# A nanobody against a bacterial RNase H type-1 domain-containing protein

The surface covered by the nanobody lay across several helices and an adjoining strand of the target, a bacterial RNase H type-1 domain-containing protein. It mixed hydrophobic side chains with charged and polar ones.

Target sequence: MKAHIYTDGAARGNPGPAGIGIVIKNEKKVLLEVSAFIGEATNNVAEYMALIRGLEEAIDLEEDEVEVFADSELMVKQIKDEYRVKNKGLLPLHYHVKSLIKKFKRFSISHIAREKNKRADNLANQGIDSML

Starting nanobody: QVQLVESGGGLVQAGGSLRLSCAASGFIDRLDQAGWYRQAPGKQRELVAAILFIGSIKYGDSVKGRFTISRGNAKNTVYLQMNSLSVEDTAVYYCARPKNQATLSFDESEYDYWGQGTQVTVSS

Folding the sequences together gives this model.
């Protein structure tokens, strides 16, 4: 069954306190929601960590076909090999995403507008707020 | 708060094996990134093994090939499998993890949360 994964990373400051939000669902129901604090990070690092967590959770759910939706245009283009990853802090994260993708029979990733990613955004901010 | 609890320590004969466990609780419910350190009486604390959230692993030179760090199926658990134990492995073993999960460093100074430790004693 195909899973849809919505991810968002948030940071308060660049770098600053950071969180991740993930929603995994199929045509019938929400399978999993994640809200977590990840420490101090840049916005781009937080986005990559949200994607990594989303893919790991989908693997644990035994989903073999996934469609990822994220509001980071930079990250989406980097995963699609349309942009080069030049940042040394992102390169290990990028390689890790590539290795996780190989575990799925089918994978796609698309950029979506922030207003279409509200639940993942709320979960990411909840992750940061849990440290207050 | 985060709490780390080690278990599995004890007395073992040289050549034997032990498996240490570390479990996390509190607001951080996963041990994606964790390490094992040990301290013998009168010595400085030293790295035994550490795993980064991306899966990269580092072992201390004295344990390489004998010890294995791994994550458990439960996401809040990390293990240390210790084989071919010798008297020189006698120490208190501590589980630790960084506050900042995004760091990709094995440096002990990046580790903020520490367990109380579990005693491992190897007899000849």

Nothing was measured in a lab: every structure was computed, and every effect was called from a prediction of the interface. Residues were numbered sequentially along each chain, without an antibody scheme. All substitutions were in the binder, and each candidate was compared with its parent, the best design so far.

## The binding loops

The starting nanobody could not be placed reliably on the target, so its residues had no assignable contacts. The first candidate had tryptophan in place of Phe53, in CDR2. In this variant, the predicted interaction was weakened. Its placement was also uncertain, leaving the loss unexplained.

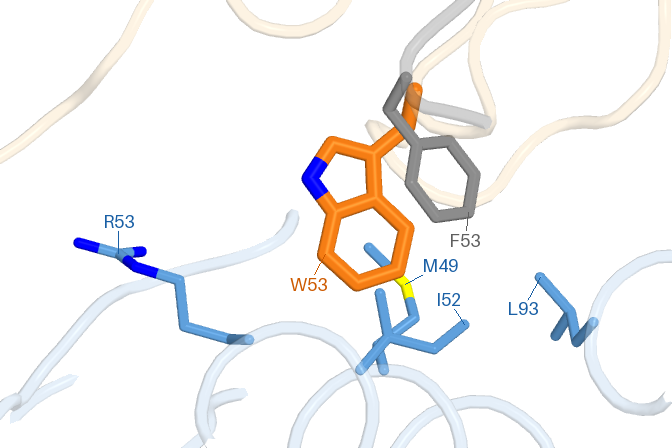
Tryptophan (new, orange) in place of Phe53 (old, gray), with target Met49, Ile52, Arg53 and Leu93 in blue. Each close-up shows one of several predicted models, with close polar atoms joined by dashes; the text goes by what most predictions agree on, which may be fewer bonds.

Tyrosine in place of Phe27, in CDR1, yielded a binder predicted to match the parent. The added hydroxyl did not settle the pose and was not kept.

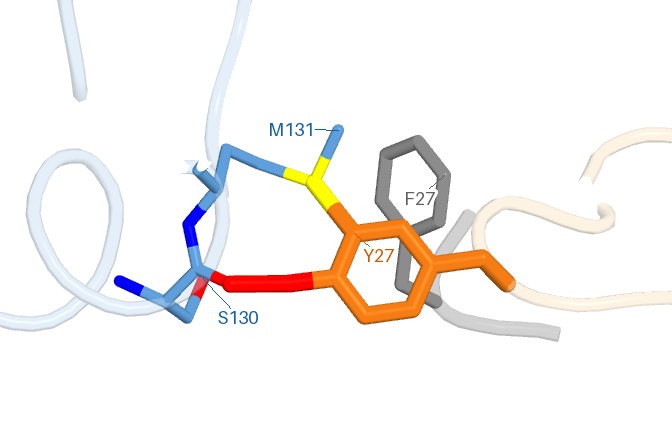
Tyrosine in place of Phe27, with target Ser130 and Met131.

Together, asparagine in place of Phe27, serine in place of Arg30, leucine in place of Phe53 and threonine in place of Ile54 reduced predicted affinity. Two rings and a charge were removed, but no contacts showed which mattered.

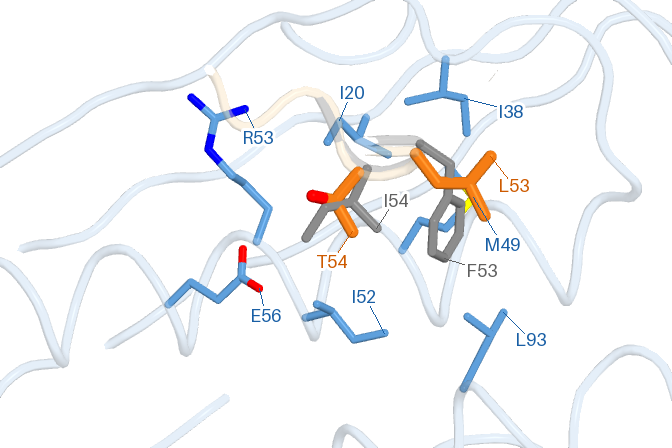
Leucine and threonine in place of Phe53 and Ile54, with target Met49, Ile52 and Leu93.

With only threonine in place of Ile54, the modelled interaction was weakened. Threonine kept the branching with less hydrophobic surface, though its surroundings were unresolved.

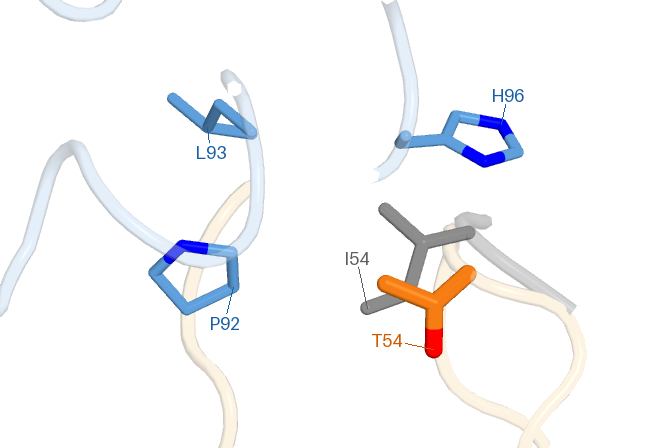
Threonine in place of Ile54, with target Pro92, Leu93 and His96.

Aspartate in place of Asn100, in CDR3, yielded a looser predicted binder. No dependable pose emerged to show whether the new charge or the lost hydrogen-bond donor was responsible.

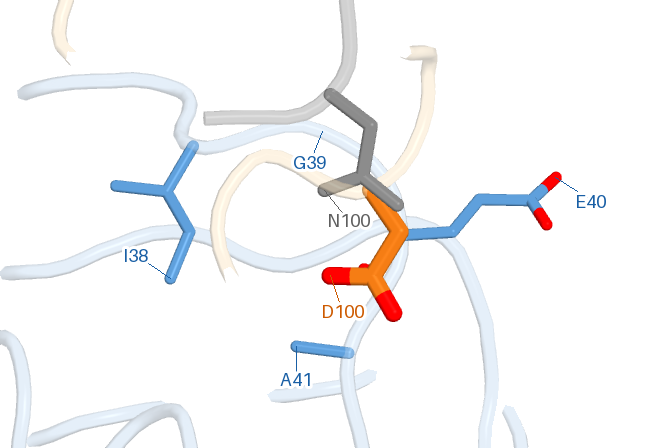
Aspartate in place of Asn100, with target Ile38, Gly39, Glu40 and Ala41.

Phenylalanine in place of Ala102, also in CDR3, reduced computed affinity. No partner could be identified for the much larger side chain.

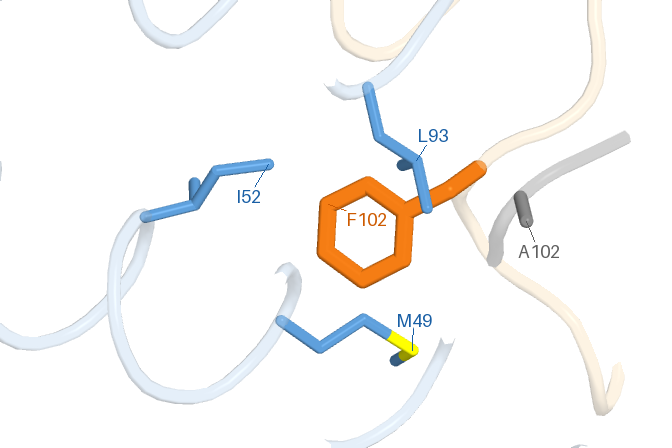
Phenylalanine in place of Ala102, with target Met49, Ile52 and Leu93.

In the candidate with tyrosine in place of Ile54, the predicted interaction was weakened. A large aromatic thus fell short as threonine had, again without a structural explanation.

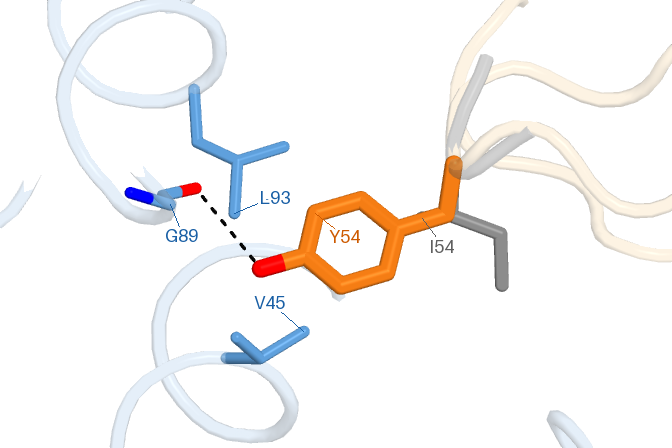
Tyrosine in place of Ile54, with target Val45, Gly89 and Leu93.

Aspartate in place of Ile54, glutamate in place of Gly55, tyrosine in place of Gln101 and phenylalanine in place of Tyr111 yielded a looser modelled binder. The pose stayed uncertain, and the CDR2 and CDR3 effects could not be separated.

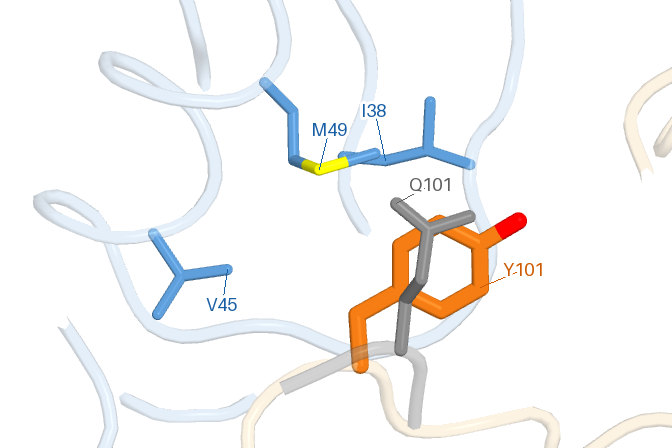
Tyrosine in place of Gln101, with target Ile38, Val45 and Met49.

Combining leucine in place of Phe27, lysine in place of Arg30, aspartate in place of Asn100 and threonine in place of Leu104 reduced expected affinity. Contacts were unresolved, but Asp100, already unfavorable alone, may have contributed.

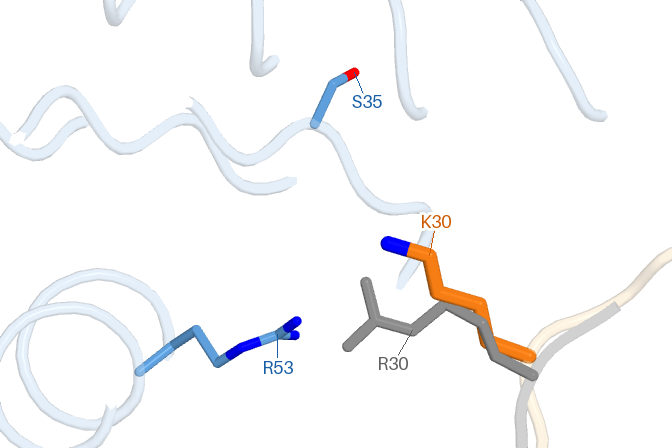
Lysine in place of Arg30, with target Ser35 and Arg53.

With aspartate in place of Arg30, in CDR1, the computed interaction was weakened. The charge reversal could not be tied to any contact.

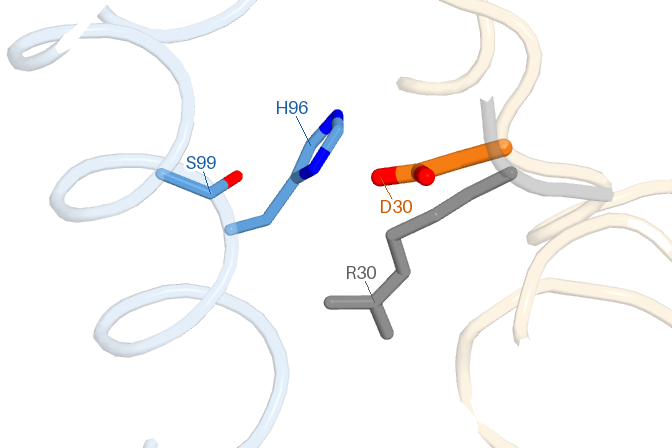
Aspartate in place of Arg30, with target His96 and Ser99.

Tyrosine in place of Arg30 yielded a looser predicted binder, still without a settled position. Losses with both acidic and neutral replacements suggested that the positive charge was useful.

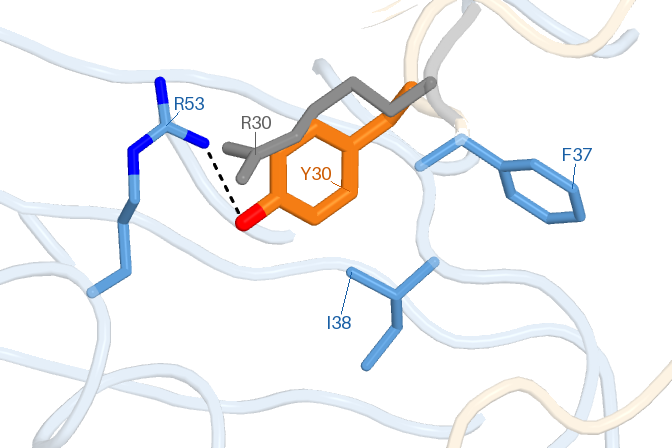
Tyrosine in place of Arg30, with target Phe37, Ile38 and Arg53.

Aspartate in place of Ile54, on its own, reduced modelled affinity. It exchanged a hydrophobic side chain for a charged one, in an environment that remained undefined.

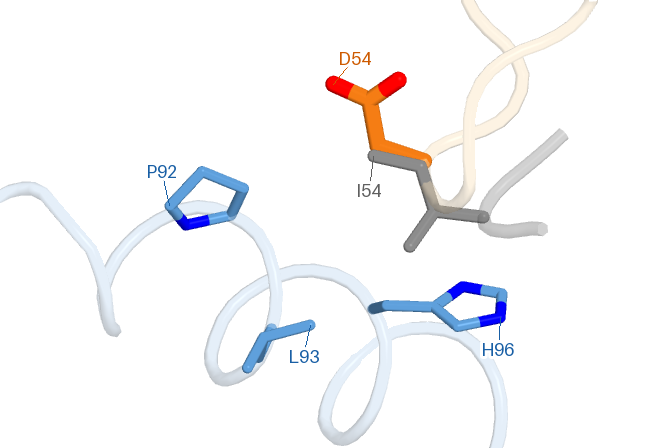
Aspartate in place of Ile54, with target Pro92, Leu93 and His96.

With only leucine in place of Phe27, the predicted interaction was preserved. Leu27 rested against target Met131, suggesting that an aliphatic side chain could stand in for the ring. The starting design remained the parent.

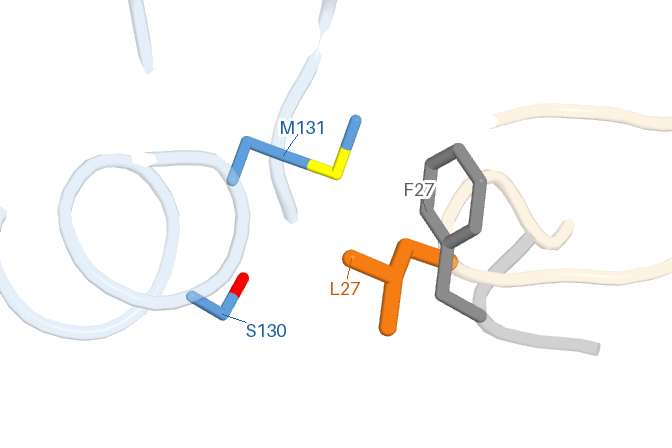
Leucine in place of Phe27, with target Ser130 and Met131.

## CDR2 and the helix around target His96

Aspartate in place of Gly55, which had no assignable contacts, yielded a tighter predicted binder. Asp55 lay against target His96, so a polar side chain where there had been none plausibly helped locate the loop. This candidate became the parent.

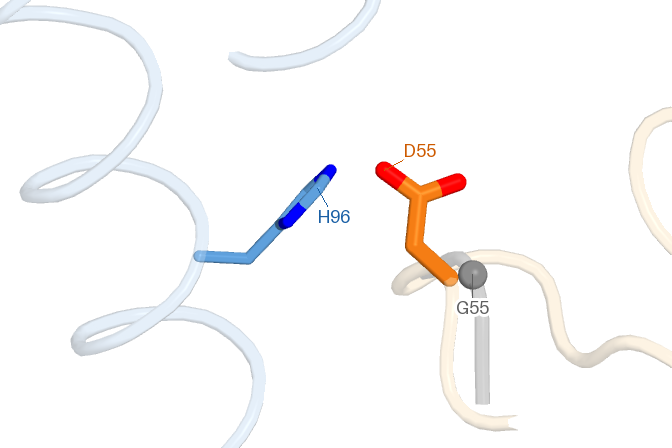
Aspartate in place of Gly55, with target His96.

The next candidate carried glutamate in place of Asp32 (CDR1), aspartate in place of Ile54, phenylalanine in place of Ser56 (both CDR2) and glycine in place of Ser105 (CDR3). Ile54 had touched target Pro92 and His96, while the others had no consistent partner. The substitutions greatly enhanced predicted affinity, and all four were carried forward.

The binder shifted. Its Phe56 met target Tyr95, and its Phe27 gained target Phe37, Ile38 and Gly39. Binder Asp54 and Gly105 made no lasting contact, and Glu32 sat near the like-charged target Glu56. Binder Phe53 left target Met49, Asn100 left target Gly39, and Gln101 lost a backbone hydrogen bond to target Ile38. The new aromatic packing may have outweighed these costs, but no single substitution could be credited. Asp54, unfavorable alone in the starting design, was at least tolerated in this company.

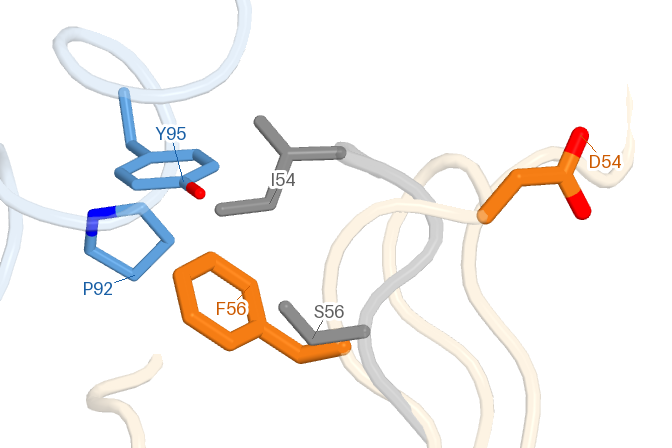
Aspartate and phenylalanine in place of Ile54 and Ser56, with target Pro92 and Tyr95.

Aspartate in place of Glu32, glycine in place of Asp55 and serine in place of Phe56 were then combined with proline in place of Gln101. In the parent, Glu32 lay near target Glu56, Asp55 and Phe56 both touched target Tyr95, and Asp55 hydrogen-bonded to target His96 and Ser99. Gln101 only grazed target Glu40, Ala41, Val45 and Gly89. In this variant, the predicted interaction was greatly weakened.

The pose moved, with Gly55 and Ser56 disengaged and Asp32 still near target Glu56. Pro101 met target Ile38, Ala41 and Met49, but binder Phe27 lost target Ile38 and Gly39, and framework Lys75 lost its salt bridge to target Asp60. Losing the CDR2 hold on the helix was a likely cause, although proline's constraint on CDR3 could not be excluded.

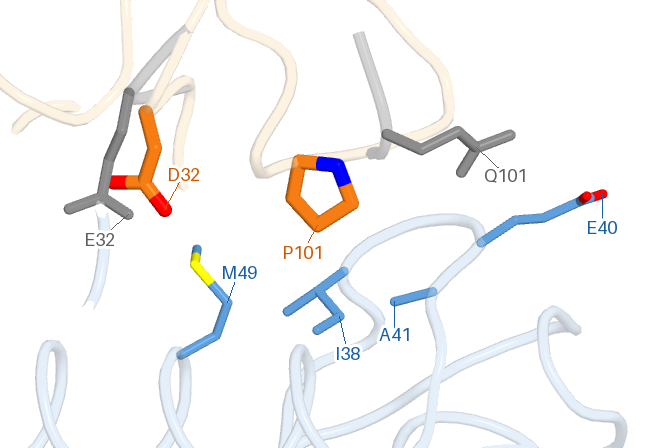
Proline and aspartate in place of Gln101 and Glu32, with target Ile38, Glu40, Ala41 and Met49.

## The target strand and the charged helix

Isoleucine was tried in place of Lys99, a CDR3 residue with no regular target contact. It yielded a far looser predicted binder. Ile99 touched target Glu40, while binder Ile28 gained target Phe37 and Glu32 traded target Glu56 for Met49. Binder Phe27 again lost target Ile38 and Gly39. A hydrophobic group probably suited the acidic neighbor poorly, and lysine may have supplied longer-range attraction or supported the loop's shape.

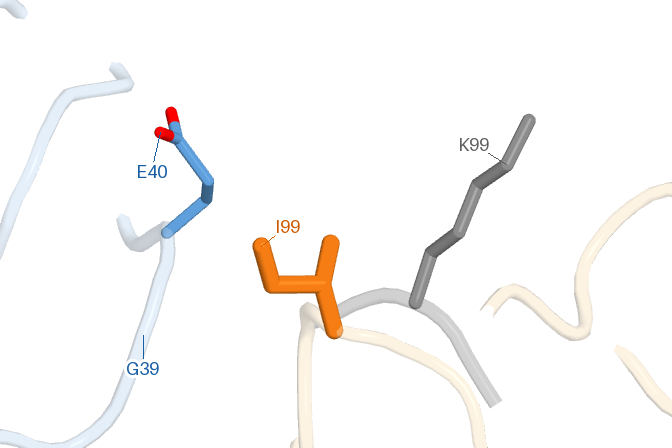
Isoleucine in place of Lys99, with target Gly39 and Glu40.

Another candidate had glutamate in place of Arg30, leucine in place of Phe53, isoleucine in place of Arg97 and aspartate in place of Thr103. Arg30 had lain against target Arg53 and formed salt bridges with target Glu56, Glu57 and Asp60. Phe53 had contacted target Ile52, Leu93 and His96. In CDR3, Arg97 had brushed target Ile38, and Thr103 had touched target Lys88. The substitutions sharply reduced predicted affinity, and the binder could no longer be placed reliably. Repulsion between Glu30 and the acidic patch would fit the earlier losses at this position, though the other changes may have shared the blame.

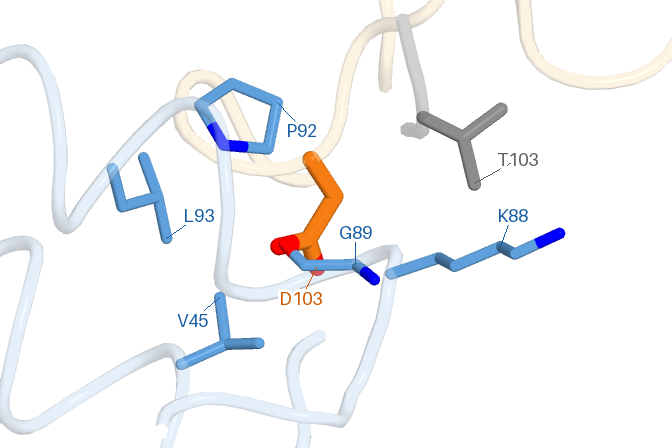
Aspartate in place of Thr103, overlaid on the parent's pose, with target Lys88, Gly89 and Pro92.

## The whole interface

The best design differed from the start by Glu32, Asp54, Asp55, Phe56 and Gly105. It was predicted to bind far better, with moderate confidence in the modelled interface.

Final nanobody: QVQLVESGGGLVQAGGSLRLSCAASGFIDRLEQAGWYRQAPGKQRELVAAILFDDFIKYGDSVKGRFTISRGNAKNTVYLQMNSLSVEDTAVYYCARPKNQATLGFDESEYDYWGQGTQVTVSS

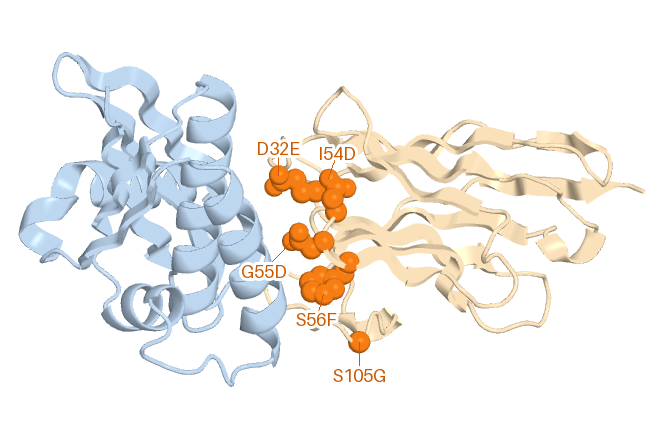
The final complex, with the target pale blue, the binder pale orange and side chains that differ from the start as orange spheres.

In CDR2, the predictions favored a short hydrogen-bonding acid at binder position 55, facing target His96 and Ser99. It was flanked by phenylalanines at 53, against target Ile52 and Leu93, and at 56, against target Tyr95, although Phe56 was never tested alone.

In CDR1, they favored a hydrophobic side chain at 27, covering the target strand and Met131, and arginine at 30, facing target Glu56, Glu57 and Asp60. Further salt bridges joined binder Asp29 to target Arg53 and binder Lys75 to target Asp60. In CDR3, they favored a neutral amide at 100, hydrogen-bonded to the backbone of target Ile38 and Glu40, with binder Thr103 and Leu104 resting on target Lys88 and Pro92.

The predictions argued against an acid at binder position 30 or 100, tyrosine at 30, tryptophan at 53, phenylalanine at 102 and isoleucine at 99, where lysine was preferred even without a steady contact.